# Mutating a minibinder against an archaeal biotin attachment protein

The target was the biotin attachment protein from Thermoprotei, possibly a single domain of it.

Target sequence: MIREIVVPKDLWPRRGDWRGKIINIYVSEGDKVSSGDQLFEIEIEKAVLVIESEHNGVIKKILVKPGDDVRPGDPVMIIETSDD

Starting binder sequence: SSDLSVAIRILKVAVGNLKTRPKKEELGLPTDDYEGIKKFINPQLDYLAEEYPDNPLIKEIIKKFREQFKSESEEERKKLLDEIIEIYRKIEQQ

The two are predicted to dock like this:
Amino acid sequence: MIREIVVPKDLWPRRGDWRGKIINIYVSEGDKVSSGDQLFEIEIEKAVLVIESEHNGVIKKILVKPGDDVRPGDPVMIIETSDD
Amino acid sequence: SSDLSVAIRILKVAVGNLKTRPKKEELGLPTDDYEGIKKFINPQLDYLAEEYPDNPLIKEIIKKFREQFKSESEEERKKLLDEIIEIYRKIEQQ
Repeated sequence: MIREIVVPKDLWPRRGDWRGKIINIYVSEGDKVSSGDQLFEIEIEKAVLVIESEHNGVIKKILVKPGDDVRPGDPVMIIETSDD
Repeated sequence: SSDLSVAIRILKVAVGNLKTRPKKEELGLPTDDYEGIKKFINPQLDYLAEEYPDNPLIKEIIKKFREQFKSESEEERKKLLDEIIEIYRKIEQQ
């Protein structure tokens, strides 16, 4: 199944207009990933959010680069997930 | 229902950021990172209190975070962090 991996809303601080910045991307297009693998990092204030894969699959496309400003729901990657 | 997956993800991020602080302070980095980390974590604790009002482990870990944030001693903060990590491991095992 083809899915967008987005900036997660559930990890974002509630209330306010918080700004995030991509600071690291741990994977490349074509990489096979498992659930729990680290994909990218976002900085909000001084906190770092490490975003892990929720699925097994293959990274098809990376839509951002380090230094990019991001907000909840912004697409970051495209993954082809397995049914396993 | 009582799915804890979101709570575990939120708490993992919070614990991870508190764990990296001792290394930055050891290297002489500014302690203002702690104030920013608290600003990030506090709204998440409020969310967890609303979503899991009757979960005793969630209530306990929120209390410990709030105790740590009120502490004026780095020694006390490190002690409370160890307690937070212990409660987090119990939550993760649910």

All structures and binding outcomes described here were computed, and none was measured experimentally.

## 1. Arg9His

Arg9, in the binder's first helix, formed salt bridges with target Asp10 and Glu54 and lay against target Leu11. Predicted binding after Arg9His fell far below that of the starting binder, which remained the working design. The candidate could not be placed reliably on the target. Histidine, shorter and mostly uncharged, probably could not sustain the salt bridges.

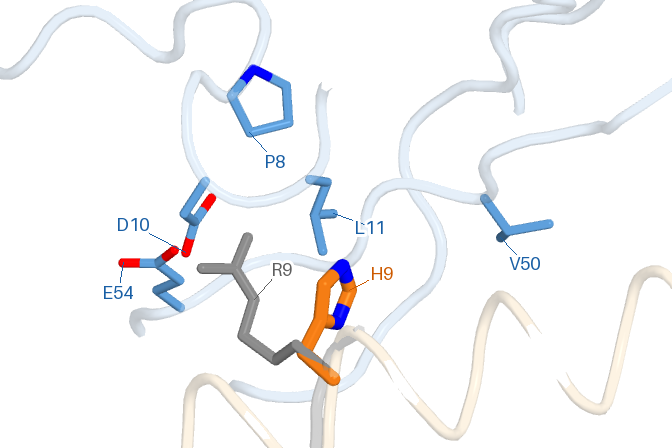
Arg9His overlaid on the earlier pose near target Asp10, Leu11 and Glu54, with the old side chain gray, the new one orange and target residues blue. Dashes in these pictures mark polar contacts in a single prediction; the discussion ignores those that don't recur across predictions.

## 2. Val6His/Asp32Trp

Binder Val6 rested against target Asp10, while Asp32, in a binder loop, only grazed target Lys46. Modelled engagement by the Val6His/Asp32Trp candidate waned sharply. Its position became uncertain, and either larger ring may have crowded the interface.

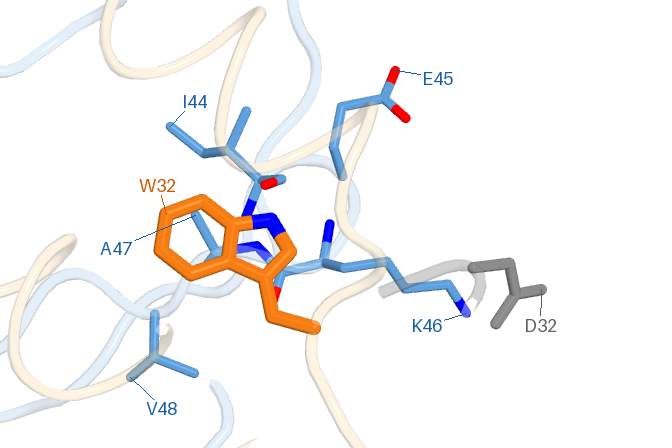
Asp32Trp overlaid on the earlier pose near target Glu45, Lys46 and Ala47.

## 3. Ile37Glu

Ile37, in the binder's second helix, contacted target Lys46 and Ala47. In the Ile37Glu candidate, the predicted hold on the target was much weaker, with no dependable arrangement. Although glutamate might have paired with the lysine, the result suggested that this site needed a nonpolar surface.

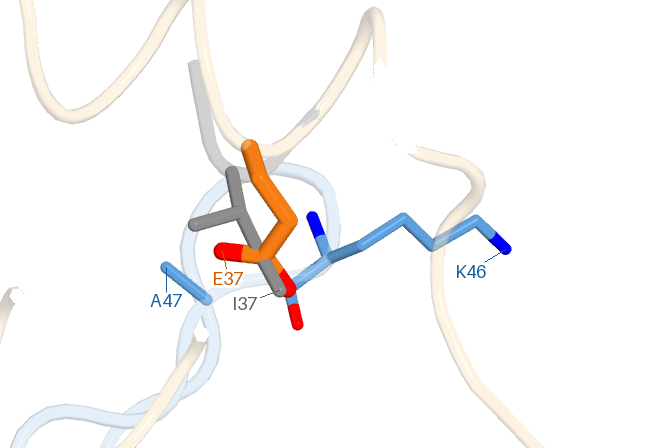
Ile37Glu overlaid on the earlier pose beside target Lys46 and Ala47.

## 4. Arg9Lys/Asn17Tyr

Binder Arg9 bridged two target carboxylates, and binder Asn17 touched target Ala47 and Val48, hydrogen bonding to the latter's backbone. With Arg9Lys/Asn17Tyr in place, the target was predicted to be engaged far less well. No clear binding mode emerged. Lysine kept the charge but lacked arginine's broad hydrogen-bonding group, while tyrosine replaced a compact amide. Either could have been responsible.

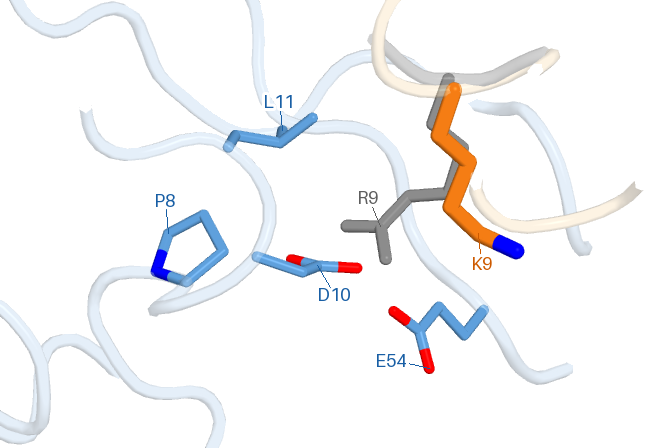
Arg9Lys overlaid on the earlier pose near target Asp10, Leu11 and Glu54.

## 5. Lys39Pro

Lys39, in the binder's second helix, lay against target Trp18. Following Lys39Pro, the modelled complex was less stable and its geometry uncertain. Proline lacks both a long side chain and a backbone amide hydrogen, so it may have lost the contact and disturbed the helix.

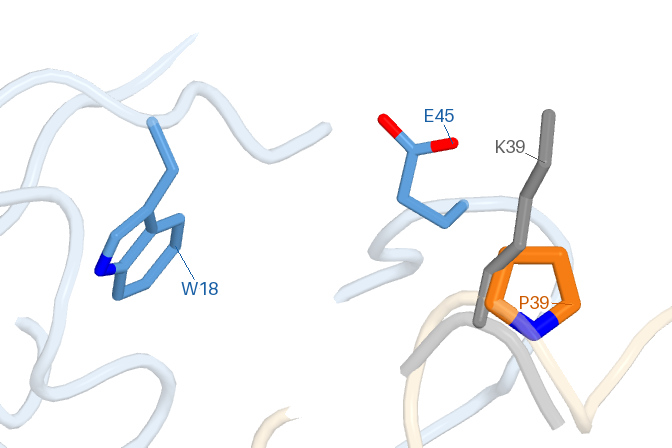
Lys39Pro with target Trp18 and Glu45.

## 6. Val13Ala/Phe40Ile

Binder Val13 met target Leu11 and Leu49, and binder Phe40 covered target Pro13, Ile44, Ala47 and Leu49. Computed binding after Val13Ala/Phe40Ile dropped steeply, and the binder found no convincing placement. Both mutations reduced side-chain size, plausibly leaving this hydrophobic patch underfilled.

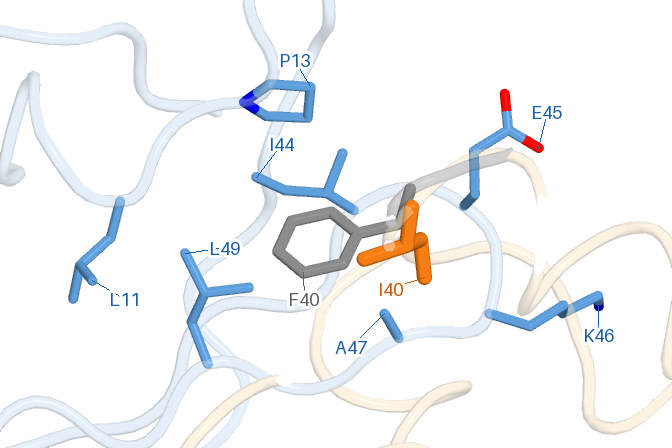
Phe40Ile overlaid on the earlier pose near target Pro13, Ile44, Ala47 and Leu49.

## 7. Pro43Trp

Pro43, in the binder's second helix, touched target Trp18. Predicted engagement by the Pro43Trp candidate declined, and its contacts could not be assigned reliably. The large indole ring may have needed more room than the site offered.

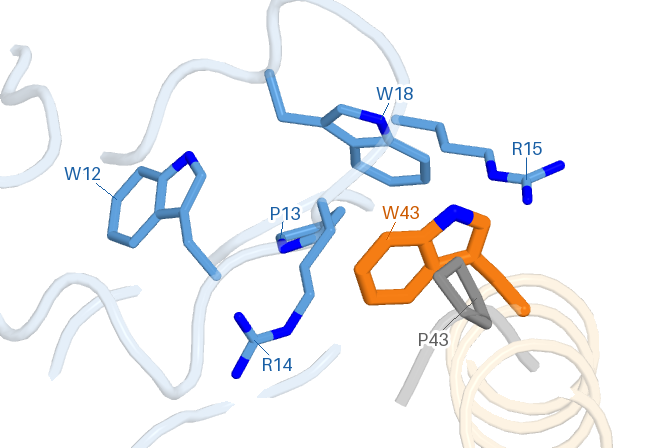
Pro43Trp with target Pro13, Arg14 and Trp18.

## 8. Lys12Tyr/Val13Phe

Binder Lys12 formed a salt bridge with target Glu52, and binder Val13 sat against the two target leucines. In the Lys12Tyr/Val13Phe candidate, the modelled hold was far weaker, with the binder's orientation unresolved. Loss of the charge pair, crowding by phenylalanine, or both could have explained this.

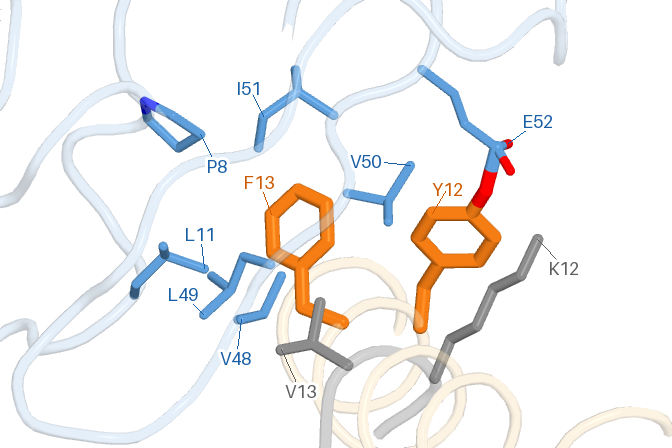
Lys12Tyr/Val13Phe with target Leu11, Leu49 and Glu52.

## 9. Ile10Met/Gln44Tyr

Binder Ile10 made only marginal contact with target Asp10, Leu11 and Arg14. Binder Gln44 hydrogen bonded to the backbone of target Leu11 and touched target Pro13. With Ile10Met/Gln44Tyr in place, predicted engagement was much poorer, and no trustworthy complex resulted. Tyrosine probably could not reproduce the amide's hydrogen bond, although methionine may also have contributed.

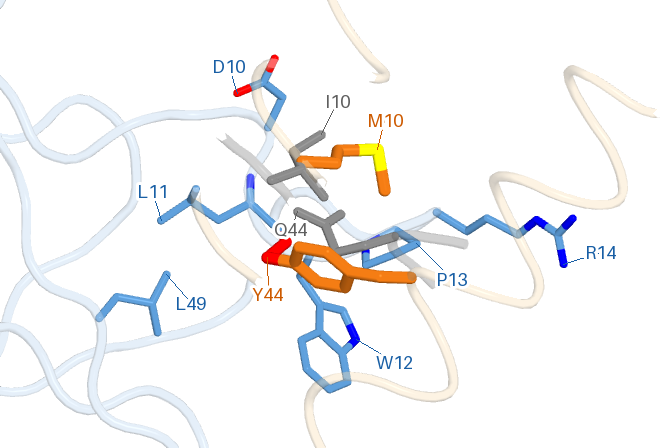
Ile10Met/Gln44Tyr with target Asp10, Leu11, Pro13 and Arg14.

## 10. Phe40Ala/Gln44Phe

Binder Phe40 covered the hydrophobic patch, and binder Gln44, one helical turn away, bonded to the target backbone. Following Phe40Ala/Gln44Phe, the computed complex was far less stable and poorly defined. A ring at the new position apparently could not compensate for removing both the original ring and the amide.

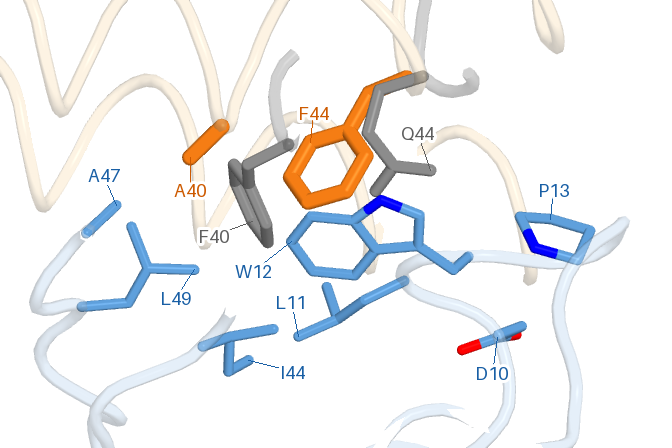
Phe40Ala/Gln44Phe with target Leu11, Pro13, Ile44 and Leu49.

## 11. Asn17Phe/Gln44Leu

Binder Asn17 and Gln44 hydrogen bonded to the backbones of target Val48 and Leu11, respectively. Per the model, binding after Asn17Phe/Gln44Leu fell markedly, leaving the binder's location in doubt. Neither replacement side chain could form hydrogen bonds, so target backbone groups may have been left without partners.

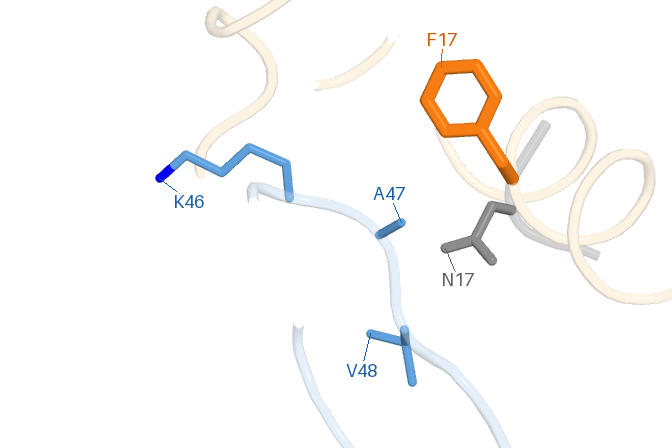
Asn17Phe overlaid on the earlier pose near target Lys46, Ala47 and Val48.

## 12. Gly16Ala/Lys39Arg

Gly16, in the binder's first helix, had no consistent target contact, while binder Lys39 lay against target Trp18. Predicted engagement by the Gly16Ala/Lys39Arg candidate strengthened, and it became the working design. Arg39 formed a salt bridge with target Glu45 in place of the tryptophan contact. Ala16 made no regular contact either, but alanine favors helices more than glycine does. The gain could have come from either mutation.

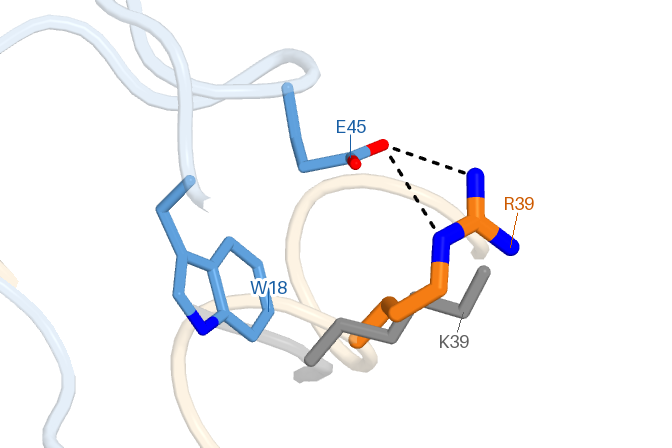
Lys39Arg with target Trp18 and Glu45.

## 13. Val13Met/Asn17Arg

Binder Val13 contacted target Leu11 and Leu49, and binder Asn17 bonded to the backbone of target Val48. In the Val13Met/Asn17Arg candidate, the predicted hold was much weaker than in the working design, and no settled placement emerged. Both replacements were longer and may have fitted poorly where the helix approached the target.

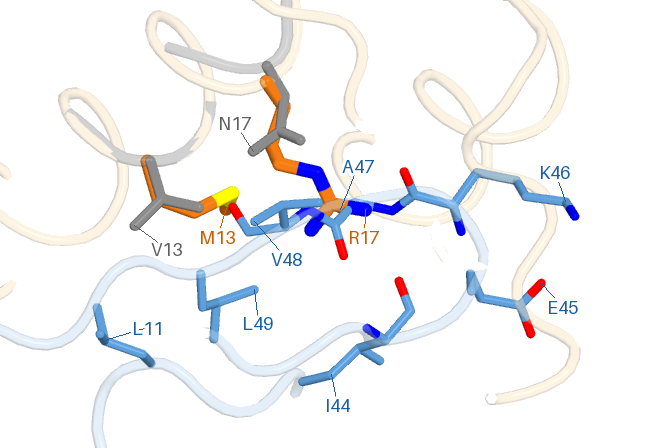
Val13Met/Asn17Arg overlaid on the earlier pose near target Leu11, Ala47, Val48 and Leu49.

## 14. Arg9Tyr/Arg39Glu

In the working design, binder Arg9 paired with target Asp10, and binder Arg39 with target Glu45. With Arg9Tyr/Arg39Glu in place, modelled engagement was far worse and the arrangement unreliable. The mutations removed the positive partner from both salt bridges, and Glu39 may also have repelled target Glu45.

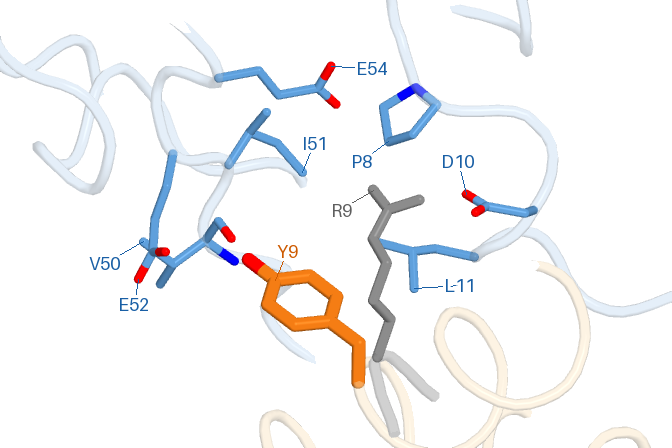
Arg9Tyr overlaid on the earlier pose near target Asp10, Leu11 and Glu54.

## 15. Asp32Arg

Binder Asp32 lay at the fringe of the interface, just brushing target Lys46. Following Asp32Arg, the predicted complex was less stable. Arg32 brought a positive charge near that lysine, suggesting that a weak attraction had given way to repulsion.

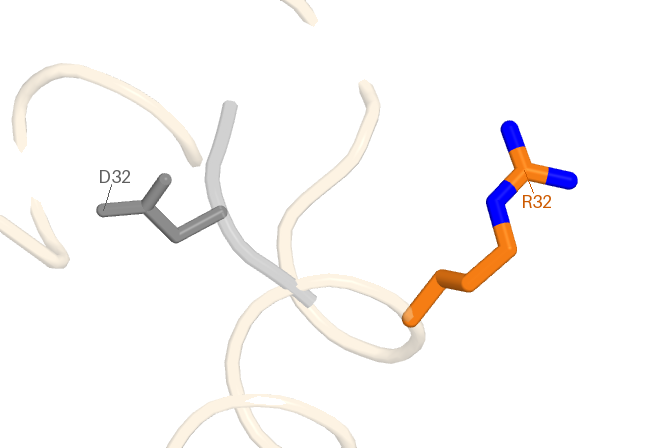
Asp32Arg with the old binder overlaid on the new pose and no target residue near enough to be drawn.

## 16. Lys24Met

Binder Lys24 made no persistent contact with the target. Computed binding after Lys24Met stayed about level, and the working design kept its lysine. Methionine also formed no lasting contact, consistent with a position that contributed little to the interface.

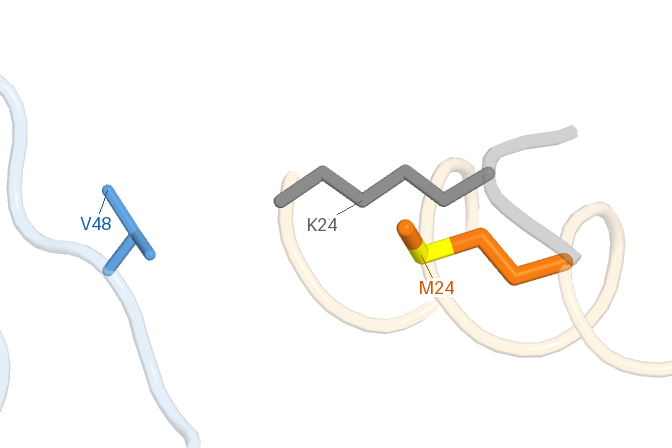
Lys24Met with target Val48.

## 17. Asn17Gln/Gln44Tyr

Binder Asn17 and Gln44 supplied hydrogen bonds to the backbones of target Val48 and Leu11. Predicted engagement by the Asn17Gln/Gln44Tyr candidate fell sharply, with no well-defined complex. Glutamine preserved the amide at position 17 but extended its reach. Because Gln44Tyr had also appeared in candidate 9, it was a plausible cause, though neither pairing isolated it.

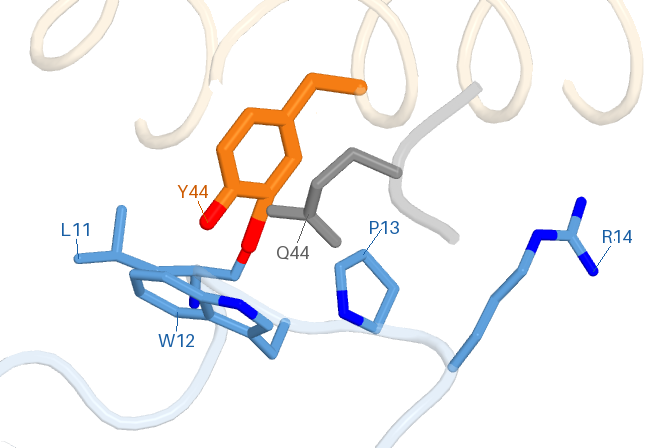
Gln44Tyr with target Leu11, Trp12, Pro13 and Arg14.

## 18. Phe40Tyr

Binder Phe40 rested on target Pro13, Ile44, Ala47 and Leu49. In the Phe40Tyr candidate, the predicted hold was far stronger, and it became the working design. Tyr40 retained all these contacts and added a hydrogen bond to the backbone of target Leu11. The ring probably preserved the coverage that isoleucine and alanine could not supply, while the hydroxyl satisfied a polar group beside the patch.

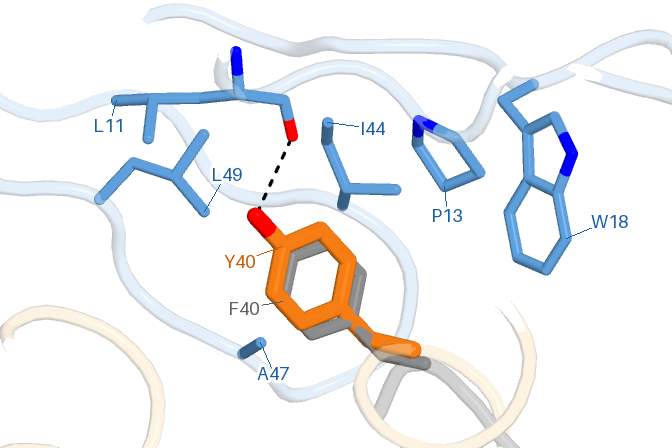
Phe40Tyr with target Leu11, Pro13, Ile44, Ala47 and Leu49.

## 19. Pro22Val/Pro43Ala

Binder Pro22 had no regular target contact, while binder Pro43 now touched target Pro13 and Trp18. With Pro22Val/Pro43Ala in place, the target was predicted to be engaged better, and both mutations were kept. Val22 made no consistent contact, and Ala43 retained both of its neighbors. Binder Ile37 gained a backbone-to-backbone hydrogen bond with target Glu45 and regained contact with target Ala47. Removing helical prolines may have let the binder settle more favorably, but the two effects were not separated.

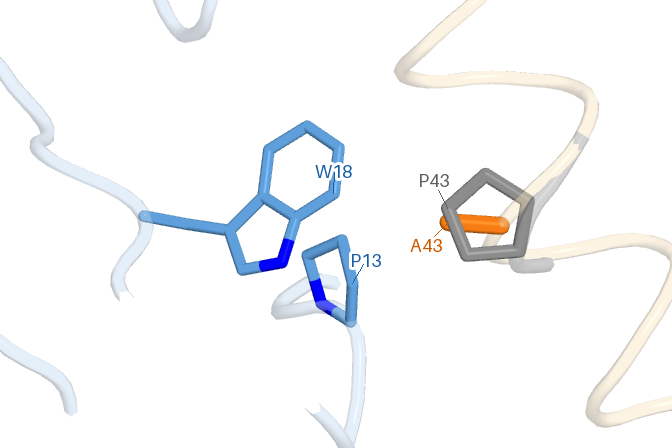
Pro43Ala with target Pro13 and Trp18.

## The final design

The best design was candidate 19, carrying Gly16Ala/Pro22Val/Lys39Arg/Phe40Tyr/Pro43Ala. Its interface was modelled with confidence, and its predicted binding far exceeded that of the starting binder.

Final binder sequence: SSDLSVAIRILKVAVANLKTRVKKEELGLPTDDYEGIKRYINAQLDYLAEEYPDNPLIKEIIKKFREQFKSESEEERKKLLDEIIEIYRKIEQQ

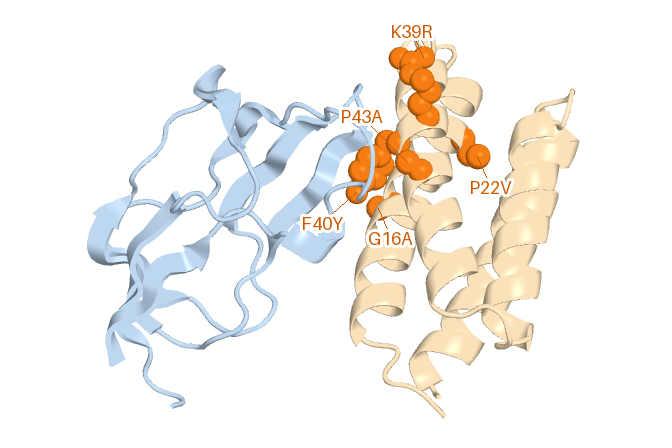
The final complex, with the target pale blue, the binder pale orange and side chains that differ from the start as orange spheres.

## What the predictions favored

The predictions favored covering the target's hydrophobic patch of Leu11, Pro13, Ile44, Ala47 and Leu49 with binder Val13, Ile37 and an aromatic ring at position 40. Tyrosine served best there, apparently because it also bonded to the target backbone. Binder Asn17 and Gln44 added amide hydrogen bonds, to the backbone of target Val48 and to those of target Asp10 and Leu11, respectively. Every replacement at positions 13, 17 and 44 fared poorly, although always alongside another mutation.

Around this center, the modelled interface favored complementary charges: binder Arg9 with target Asp10, binder Lys12 with target Glu52, binder Arg39 with target Glu45, and binder Glu50 with target Arg15. A small residue suited binder position 43, beside target Pro13 and Trp18.

Single mutations argued against histidine at binder position 9, a positive charge at 32, a negative charge at 37, proline at 39 and a bulky ring at 43. Overall, the predictions favored preserving the close nonpolar fit and adding polar groups where the target offered a partner.